# Designing a nanobody against the head-to-tail stopper

Target, the head-to-tail stopper: MVADYAGEPLYPGDLVNYPSRQGNGVRASDAIVRRTYFVRVEGRKFPMLKVQPTGTDSRSEKPRKTLRAEHVAATHVRLLRSNVTGEQDEGK

Starting nanobody, numbered sequentially along its chain: EVQLVESGGGLVQPGRSLTLSCAASGFTFSDYLMGWYRQAPGKQRELVAAIASFLIIYADSVKGRFTISRDNAKNSIYLQMNSLRPEDTALYYCAATELESNPAYWGQGTQVTVSS

Modelled complex:
Amino acid sequence: MVADYAGEPLYPGDLVNYPSRQGNGVRASDAIVRRTYFVRVEGRKFPMLKVQPTGTDSRSEKPRKTLRAEHVAATHVRLLRSNVTGEQDEGK
Amino acid sequence: EVQLVESGGGLVQPGRSLTLSCAASGFTFSDYLMGWYRQAPGKQRELVAAIASFLIIYADSVKGRFTISRDNAKNSIYLQMNSLRPEDTALYYCAATELESNPAYWGQGTQVTVSS
Repeated sequence: MVADYAGEPLYPGDLVNYPSRQGNGVRASDAIVRRTYFVRVEGRKFPMLKVQPTGTDSRSEKPRKTLRAEHVAATHVRLLRSNVTGEQDEGK
Repeated sequence: EVQLVESGGGLVQPGRSLTLSCAASGFTFSDYLMGWYRQAPGKQRELVAAIASFLIIYADSVKGRFTISRDNAKNSIYLQMNSLRPEDTALYYCAATELESNPAYWGQGTQVTVSS
């Protein structure tokens, strides 16, 4: 199970806030979780996300296809809203 | 077709430096977690360094000596290796990983030999 900085579980389709590089600074940006995974280093697991940005504004839940997906540490993101895409409920 | 091509390996004396390069083609570099692995004879392949947007991971054995970097415009990653030791001798691989259990692509490797 991959979790955010506060231990909240993360799943594909969740909306998260993550640090992004904007010019010479770092800004919080929103994204849709696409995948969760781990990287193993000398027996340690590092929780990771592949995310699709929605922009720098927390009001959008729609992925912006012209923005590149990014890989970020799950411990650096914050869950904003679960299952904003509805994909976690499909077929049930 | 996906290719990862490593370069910059060689024979060097202890205490010297090398820069490894990995050029990627056939895929979008930013869609993957990129990393350097190494394998010494008779040993398991091990992660040396990995790079993502706000995370750089190093094996403890190379911290402070090796630096990973990324140039997305050139679809390339680099490994600056300083203060090389005989125990750094290995075949060094570039890798593109999307999921831990299902690494997508590996290069063929570049040999680094550190010897007097």

All structures and binding changes here are computed predictions, not laboratory measurements.

## Mutant 1

The binder's I57 rests on target V41 and F46, E98 forms salt bridges with target R35 and K50, and E100 touches target F38. Do I to N at position 57, E to L at 98 and E to D at 100 compromise binding?

Yes, predicted binding falls, and the starting design remains the incumbent, the best so far. No reliable pose emerges, and no single mutation can be blamed.

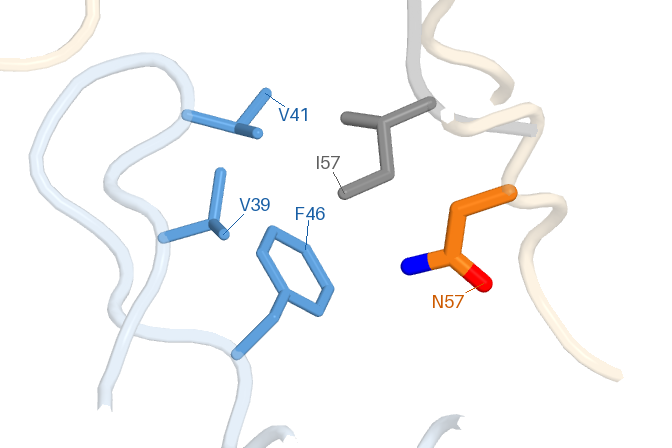
I to N at position 57 beside target V39, V41 and F46, with the old side chain gray, the new orange and the target blue. These views use one predicted model apiece and draw its polar contacts as dashes; some don't hold up in repeat predictions, and the text doesn't count them.

## Mutant 2

Binder S30 grazes target R68, A69 and H71. Is the effect of S to N at position 30 positive, negative or null?

Essentially null, as modelled, so it is not kept. N30 only brushes target R68, A69 and E70, probably too lightly to matter.

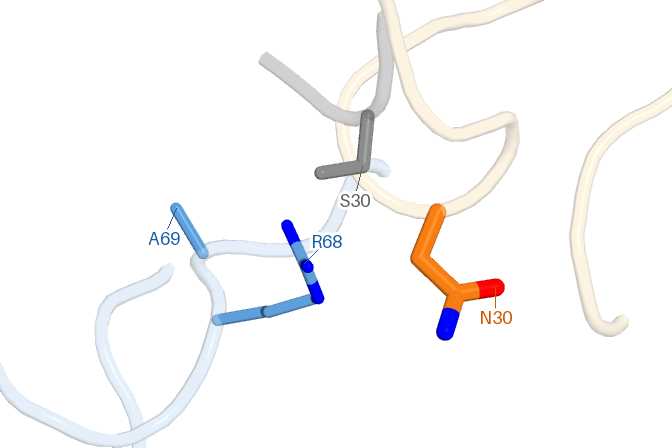
S to N at position 30, near target R68 and A69.

## Mutant 3

Binder L55 touches target M48 and A73, while I57 meets target V41 and F46, and E100 target F38. Do L to F at position 55, I to F at 57 and E to W at 100 help, hurt or neither?

They hurt predicted binding and are dropped. Three larger rings may crowd the interface, but the pose is too uncertain to tell.

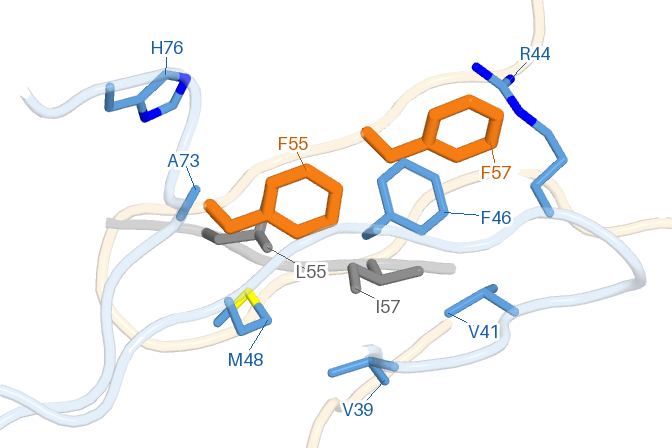
L to F at position 55 and I to F at 57, near target V41, F46, M48 and A73.

## Mutant 4

Is L to F at position 55 worth making alone, where leucine meets target M48 and A73?

Not for binding: little change is expected, so leucine stays. The ring keeps both contacts and reaches target H76, suggesting there is room for it but little reward.

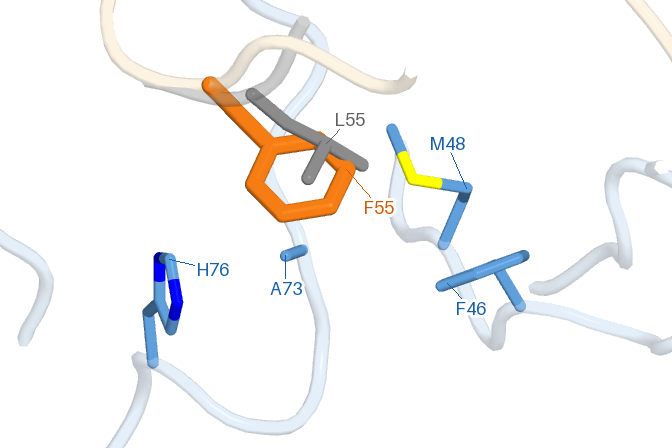
L to F at position 55, near target M48, A73 and H76.

## Mutant 5

Binder E98 pairs with target R35 and K50. Does E to D at position 98 undermine the incumbent?

No, it is predicted to keep pace, though it is not adopted. The shorter acid bridges only to K50, so the R35 bridge seems dispensable.

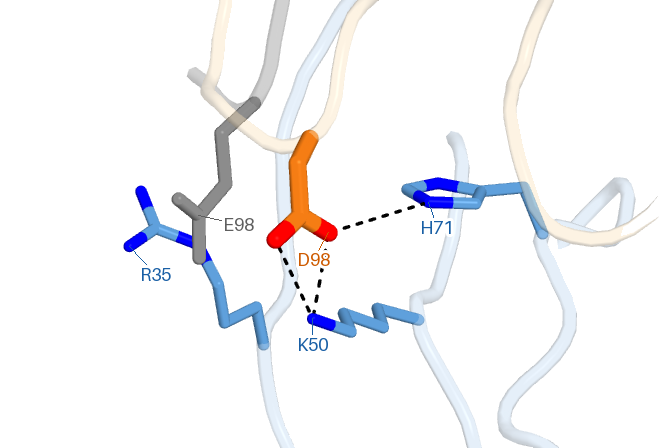
E to D at position 98, near target R35 and K50.

## Mutant 6

Binder A59 touches target E42, E98 bridges target R35 and K50, and E100 meets target F38. Is a mutant with A to Y at position 59, E to M at 98 and E to L at 100 predicted to bind more strongly?

No, it appears weaker and is discarded. With no dependable pose, added bulk and lost charge are only possible explanations.

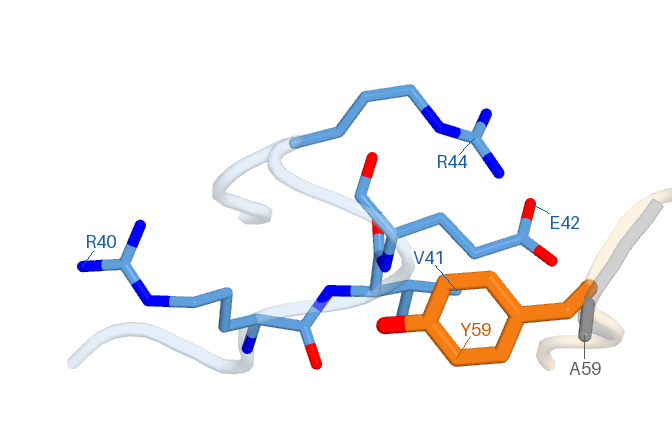
A to Y at position 59, laid onto the incumbent's pose near target V41, E42 and R44.

## Mutant 7

Binder D31 hydrogen-bonds through its backbone to target H71, while binder L33 and E100 touch target V39 and F38, respectively. Do D to W at position 31, L to M at 33 and E to D at 100 compromise binding?

Yes, modelled binding suffers, and the incumbent stands. The mutant cannot be placed reliably, leaving the cause unexplained.

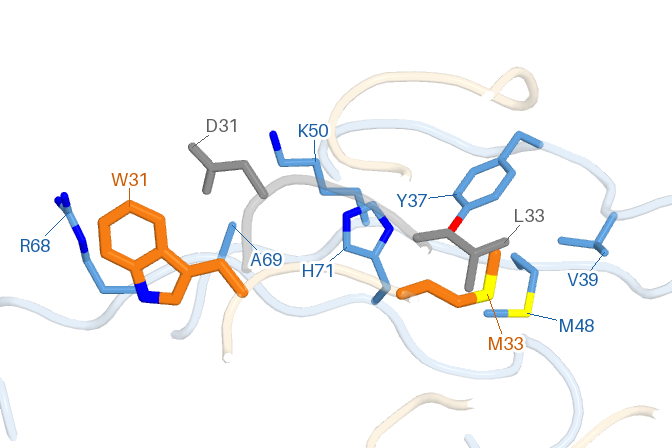
D to W at position 31 and L to M at 33, near target Y37, R68 and H71.

## Mutant 8

Binder T28 and S30 skim target R68, and D31's backbone bonds to target H71. Is the combined effect of T to I at position 28, S to N at 30 and D to E at 31 positive, negative or null?

About null in the prediction, so the set is dropped. I28 and E31 both lean on R68, the backbone bond survives and N30 stays peripheral. Added contact with this arginine apparently is not enough.

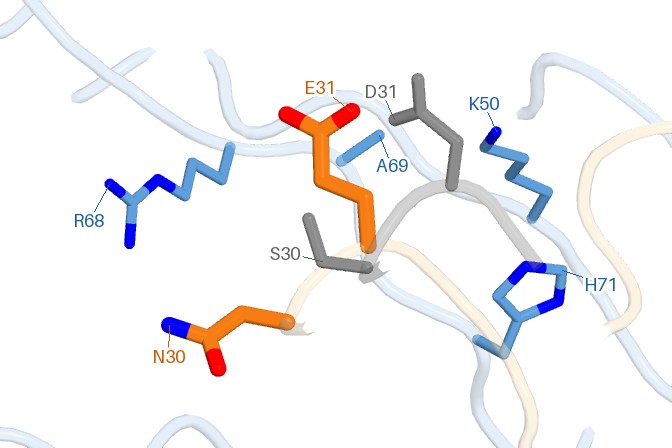
S to N at position 30 and D to E at 31, near target R68, A69 and H71.

## Mutant 9

Binder F54 lies against target P19, S20, R21 and V26. How does F to I at position 54 rate: helpful, harmful or neutral?

Helpful to predicted binding, and this mutant becomes the incumbent. I54 touches the same residues, while binder D31 gains a salt bridge to target R68. The smaller, branched side chain may let the binder settle better.

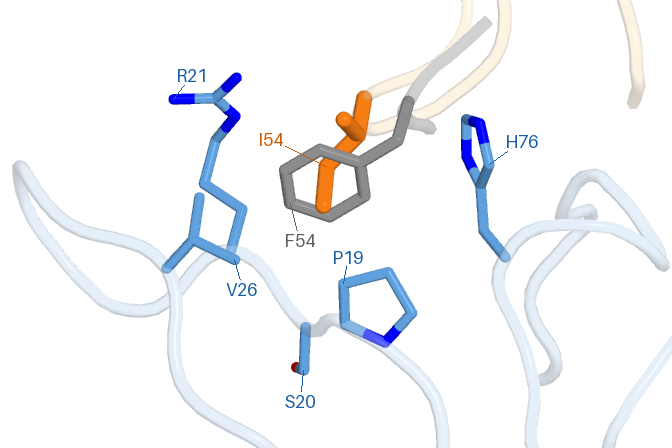
F to I at position 54, near target P19, S20, R21 and V26.

## Mutant 10

Binder S30 now hydrogen-bonds to target R68. Is S to D at position 30 worth making?

No real change in binding is expected, so serine stays. D30 lies against R68 and forms a salt bridge, perhaps merely trading one exposed polar interaction for another.

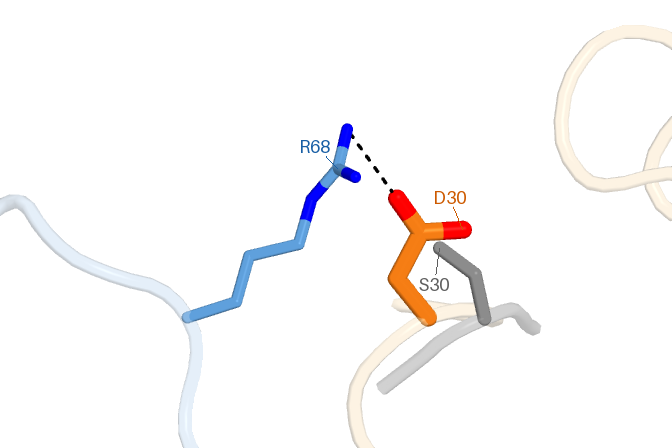
S to D at position 30, beside target R68.

## Mutant 11

Binder A59 sits against target E42. Does A to K at position 59 undermine the incumbent?

Yes, predicted binding weakens, so alanine stays. K59 forms a salt bridge with E42, but binder D31 loses its bridge to target R68, and binder I54 leaves target S20. Accommodating the long lysine may shift the whole binder.

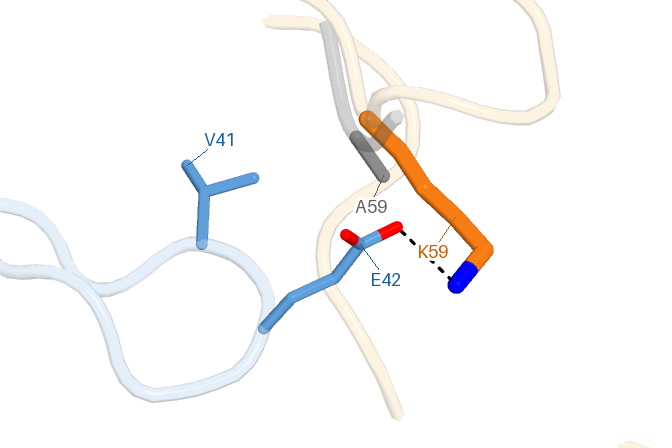
A to K at position 59, near target V41 and E42.

## Mutant 12

Binder D31 bridges target R68 and bonds through its backbone to target H71. Is D to Q at position 31 predicted to strengthen binding?

No, it appears comparable and is not kept. Q31 retains the backbone bond without the salt bridge, suggesting that bridge contributes little.

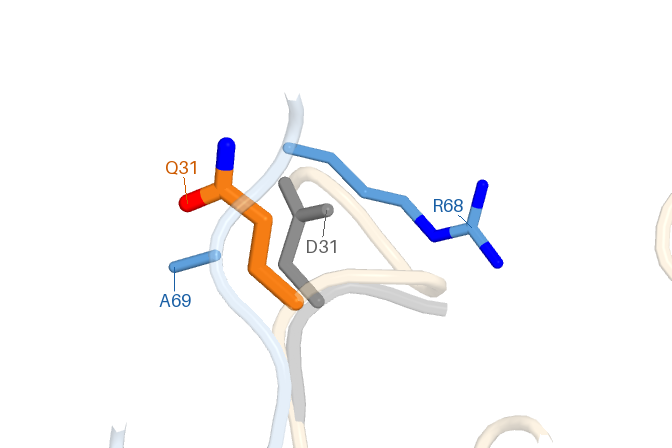
D to Q at position 31, near target R68 and A69.

## Mutant 13

Binder L33 now contacts target Y37, M48 and H71, while A59 meets target E42, and L99 target K50. Do L to S at position 33, A to I at 59 and L to Y at 99 compromise binding?

Yes, predicted binding drops sharply, and all are discarded. No credible pose remains to show whether lost hydrophobic contact or added bulk is responsible.

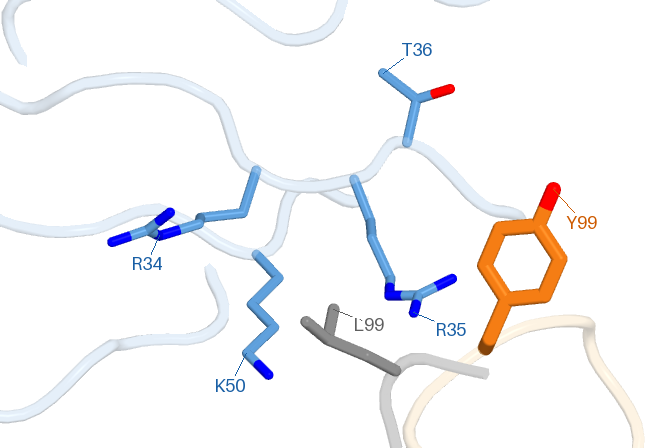
L to Y at position 99, near target R35, T36 and K50.

## Mutant 14

Binder T97 only grazes target H71. Is the effect of T to I at position 97 positive, negative or null?

Positive for predicted affinity, so I97 joins I54 in the incumbent. It still only grazes H71, although binder L47 regains contact with target V41. The contacts do not clearly explain the gain.

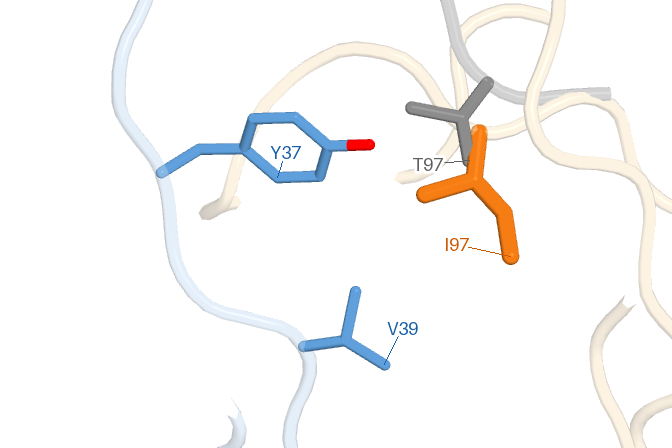
T to I at position 97, near target Y37 and V39.

## Mutant 15

Binder Y32 has only glancing contact with target H71. Does Y to T at position 32 help, hurt or neither?

Neither, by prediction, so tyrosine stays. T32 is equally marginal, suggesting the ring adds little. Elsewhere, binder E98 gains contact with target Y37 and H71, while binder L99 leaves target R35.

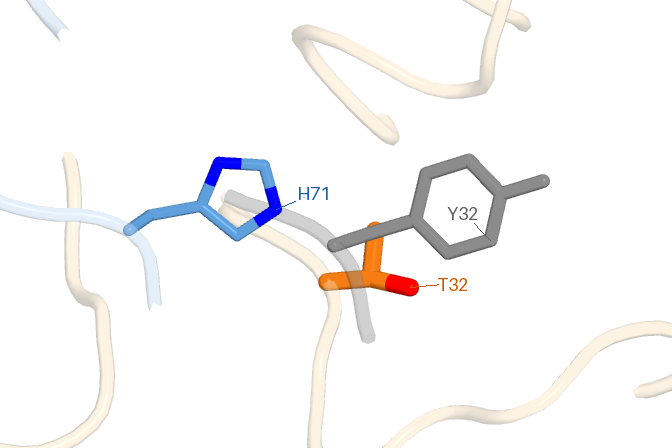
Y to T at position 32, beside target H71.

## Mutant 16

Binder D31's backbone bonds to target H71, I54 touches target P19 and R21, and L55 meets target M48 and A73. Are D to Q at position 31, I to D at 54 and L to W at 55 worth making?

Probably not: binding is predicted to fall, and the incumbent stands. Q31 keeps the backbone bond, D54 moves to target V72 and hydrogen-bonds to target A73 and H76, and W55 trades M48 for H76. Since Q31 alone is tolerated, disturbed hydrophobic packing at 54 or 55 is the likelier cause.

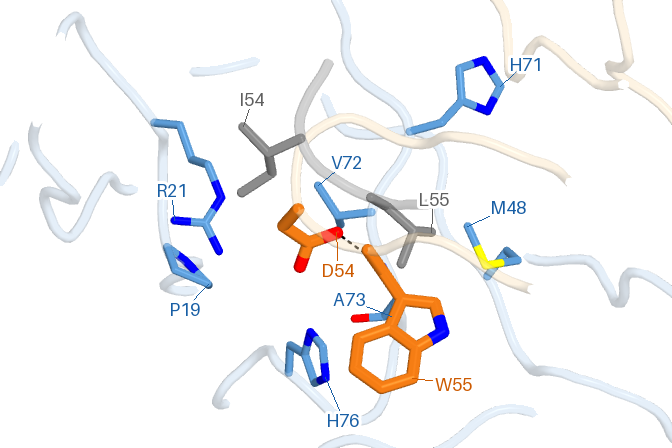
I to D at position 54 and L to W at 55, near target P19, M48, A73 and H76.

## Mutant 17

With I97 in place, binder S30 still hydrogen-bonds to target R68. Does S to D at position 30 undermine this incumbent?

No, it keeps pace in the prediction but is not adopted. The salt bridge to R68 forms again, perhaps just repaying the cost of stripping water from both charges.

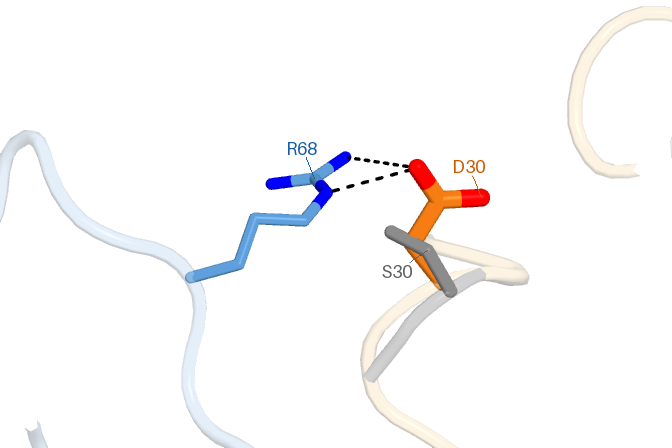
S to D at position 30, facing target R68.

## Mutant 18

Binder S30 bonds to target R68, D31's backbone bonds to target H71, and L99 touches target R35. Is a mutant with S to D at position 30, D to E at 31 and L to G at 99 predicted to bind more strongly?

Yes, the predicted gain is large, and all three enter the incumbent. D30 bridges R68, while E31 keeps the H71 bond, leans on R68 and hydrogen-bonds to target A69's backbone. G99 only skims the target. Binder L33 gains a backbone hydrogen bond to H71, and binder I57 and I97 reach target V41 and Y37, respectively.

Removing the leucine side chain may let the loops seat more closely. Glycine is not tested alone, however, so the credit belongs to the combination.

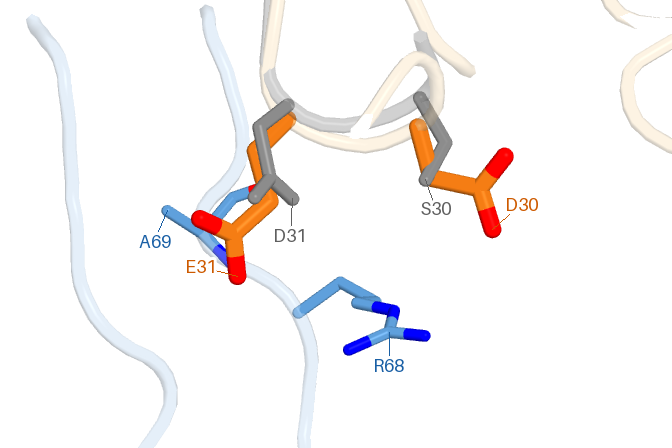
S to D at position 30 and D to E at 31, near target R68 and A69.

## Mutant 19

Binder I54 now rests on target S20, R21 and V26. Does I to F at position 54 compromise binding?

Yes, predicted binding falls steeply, so isoleucine stays. F54 keeps those contacts and adds target P19, but binder D30 loses target R68, and binder E31 loses its bond to target A69. The ring may tilt the binder, costing contacts in a neighbouring loop.

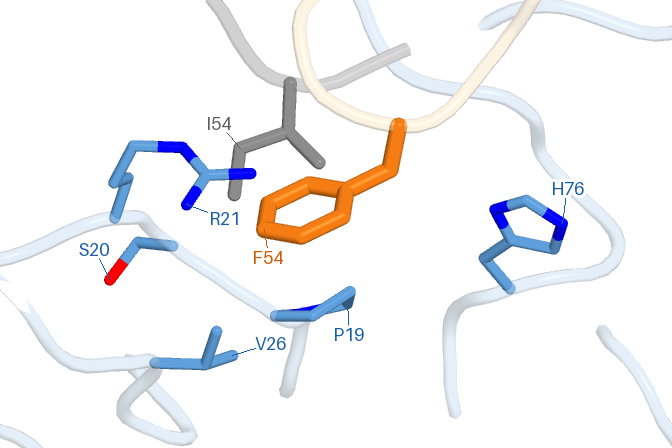
I to F at position 54, near target P19, S20, R21 and V26.

## What this target wants

The best design is mutant 18, predicted to bind far better than the start. It carries D30, E31, I54, I97 and G99: EVQLVESGGGLVQPGRSLTLSCAASGFTFDEYLMGWYRQAPGKQRELVAAIASILIIYADSVKGRFTISRDNAKNSIYLQMNSLRPEDTALYYCAAIEGESNPAYWGQGTQVTVSS

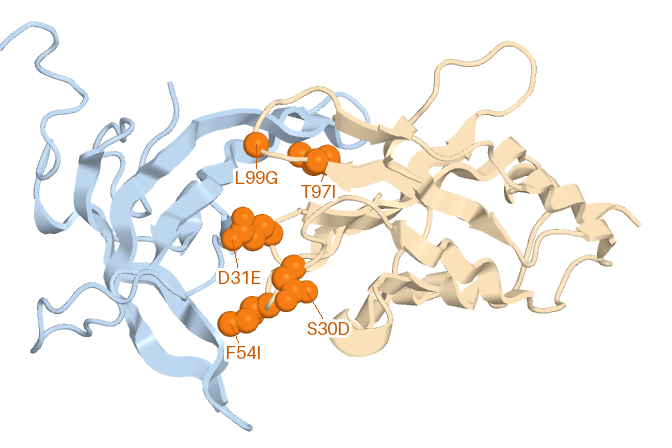
The final complex, with the target pale blue, the binder pale orange and side chains that differ from the start as orange spheres.

The predictions favor compact hydrophobic side chains against the target's strands. The clearest case is isoleucine rather than phenylalanine at binder position 54, facing target S20, R21 and V26. Isoleucine is also preferred to threonine at 97, beside target Y37. Binder L33 covers target Y37 and H71, while binder L55 and I57 share the patch around target V41, F46, M48 and A73. Position 55 also tolerates phenylalanine.

At the target's R68 and A69 loop, the predictions favor acidic D30 and E31 in the binder, in combination with glycine at 99. The binder also retains E98, whose backbone bonds to target K50, and E100, which pairs with target R35.

They disfavor lysine at binder position 59, where small alanine suits the approach to target E42. Every combination replacing binder L33, I57 or E100 also fares worse, although none isolates those positions. An extra salt bridge alone brings no predicted gain: what seems to count is whether a side chain lets the other loops keep their contacts.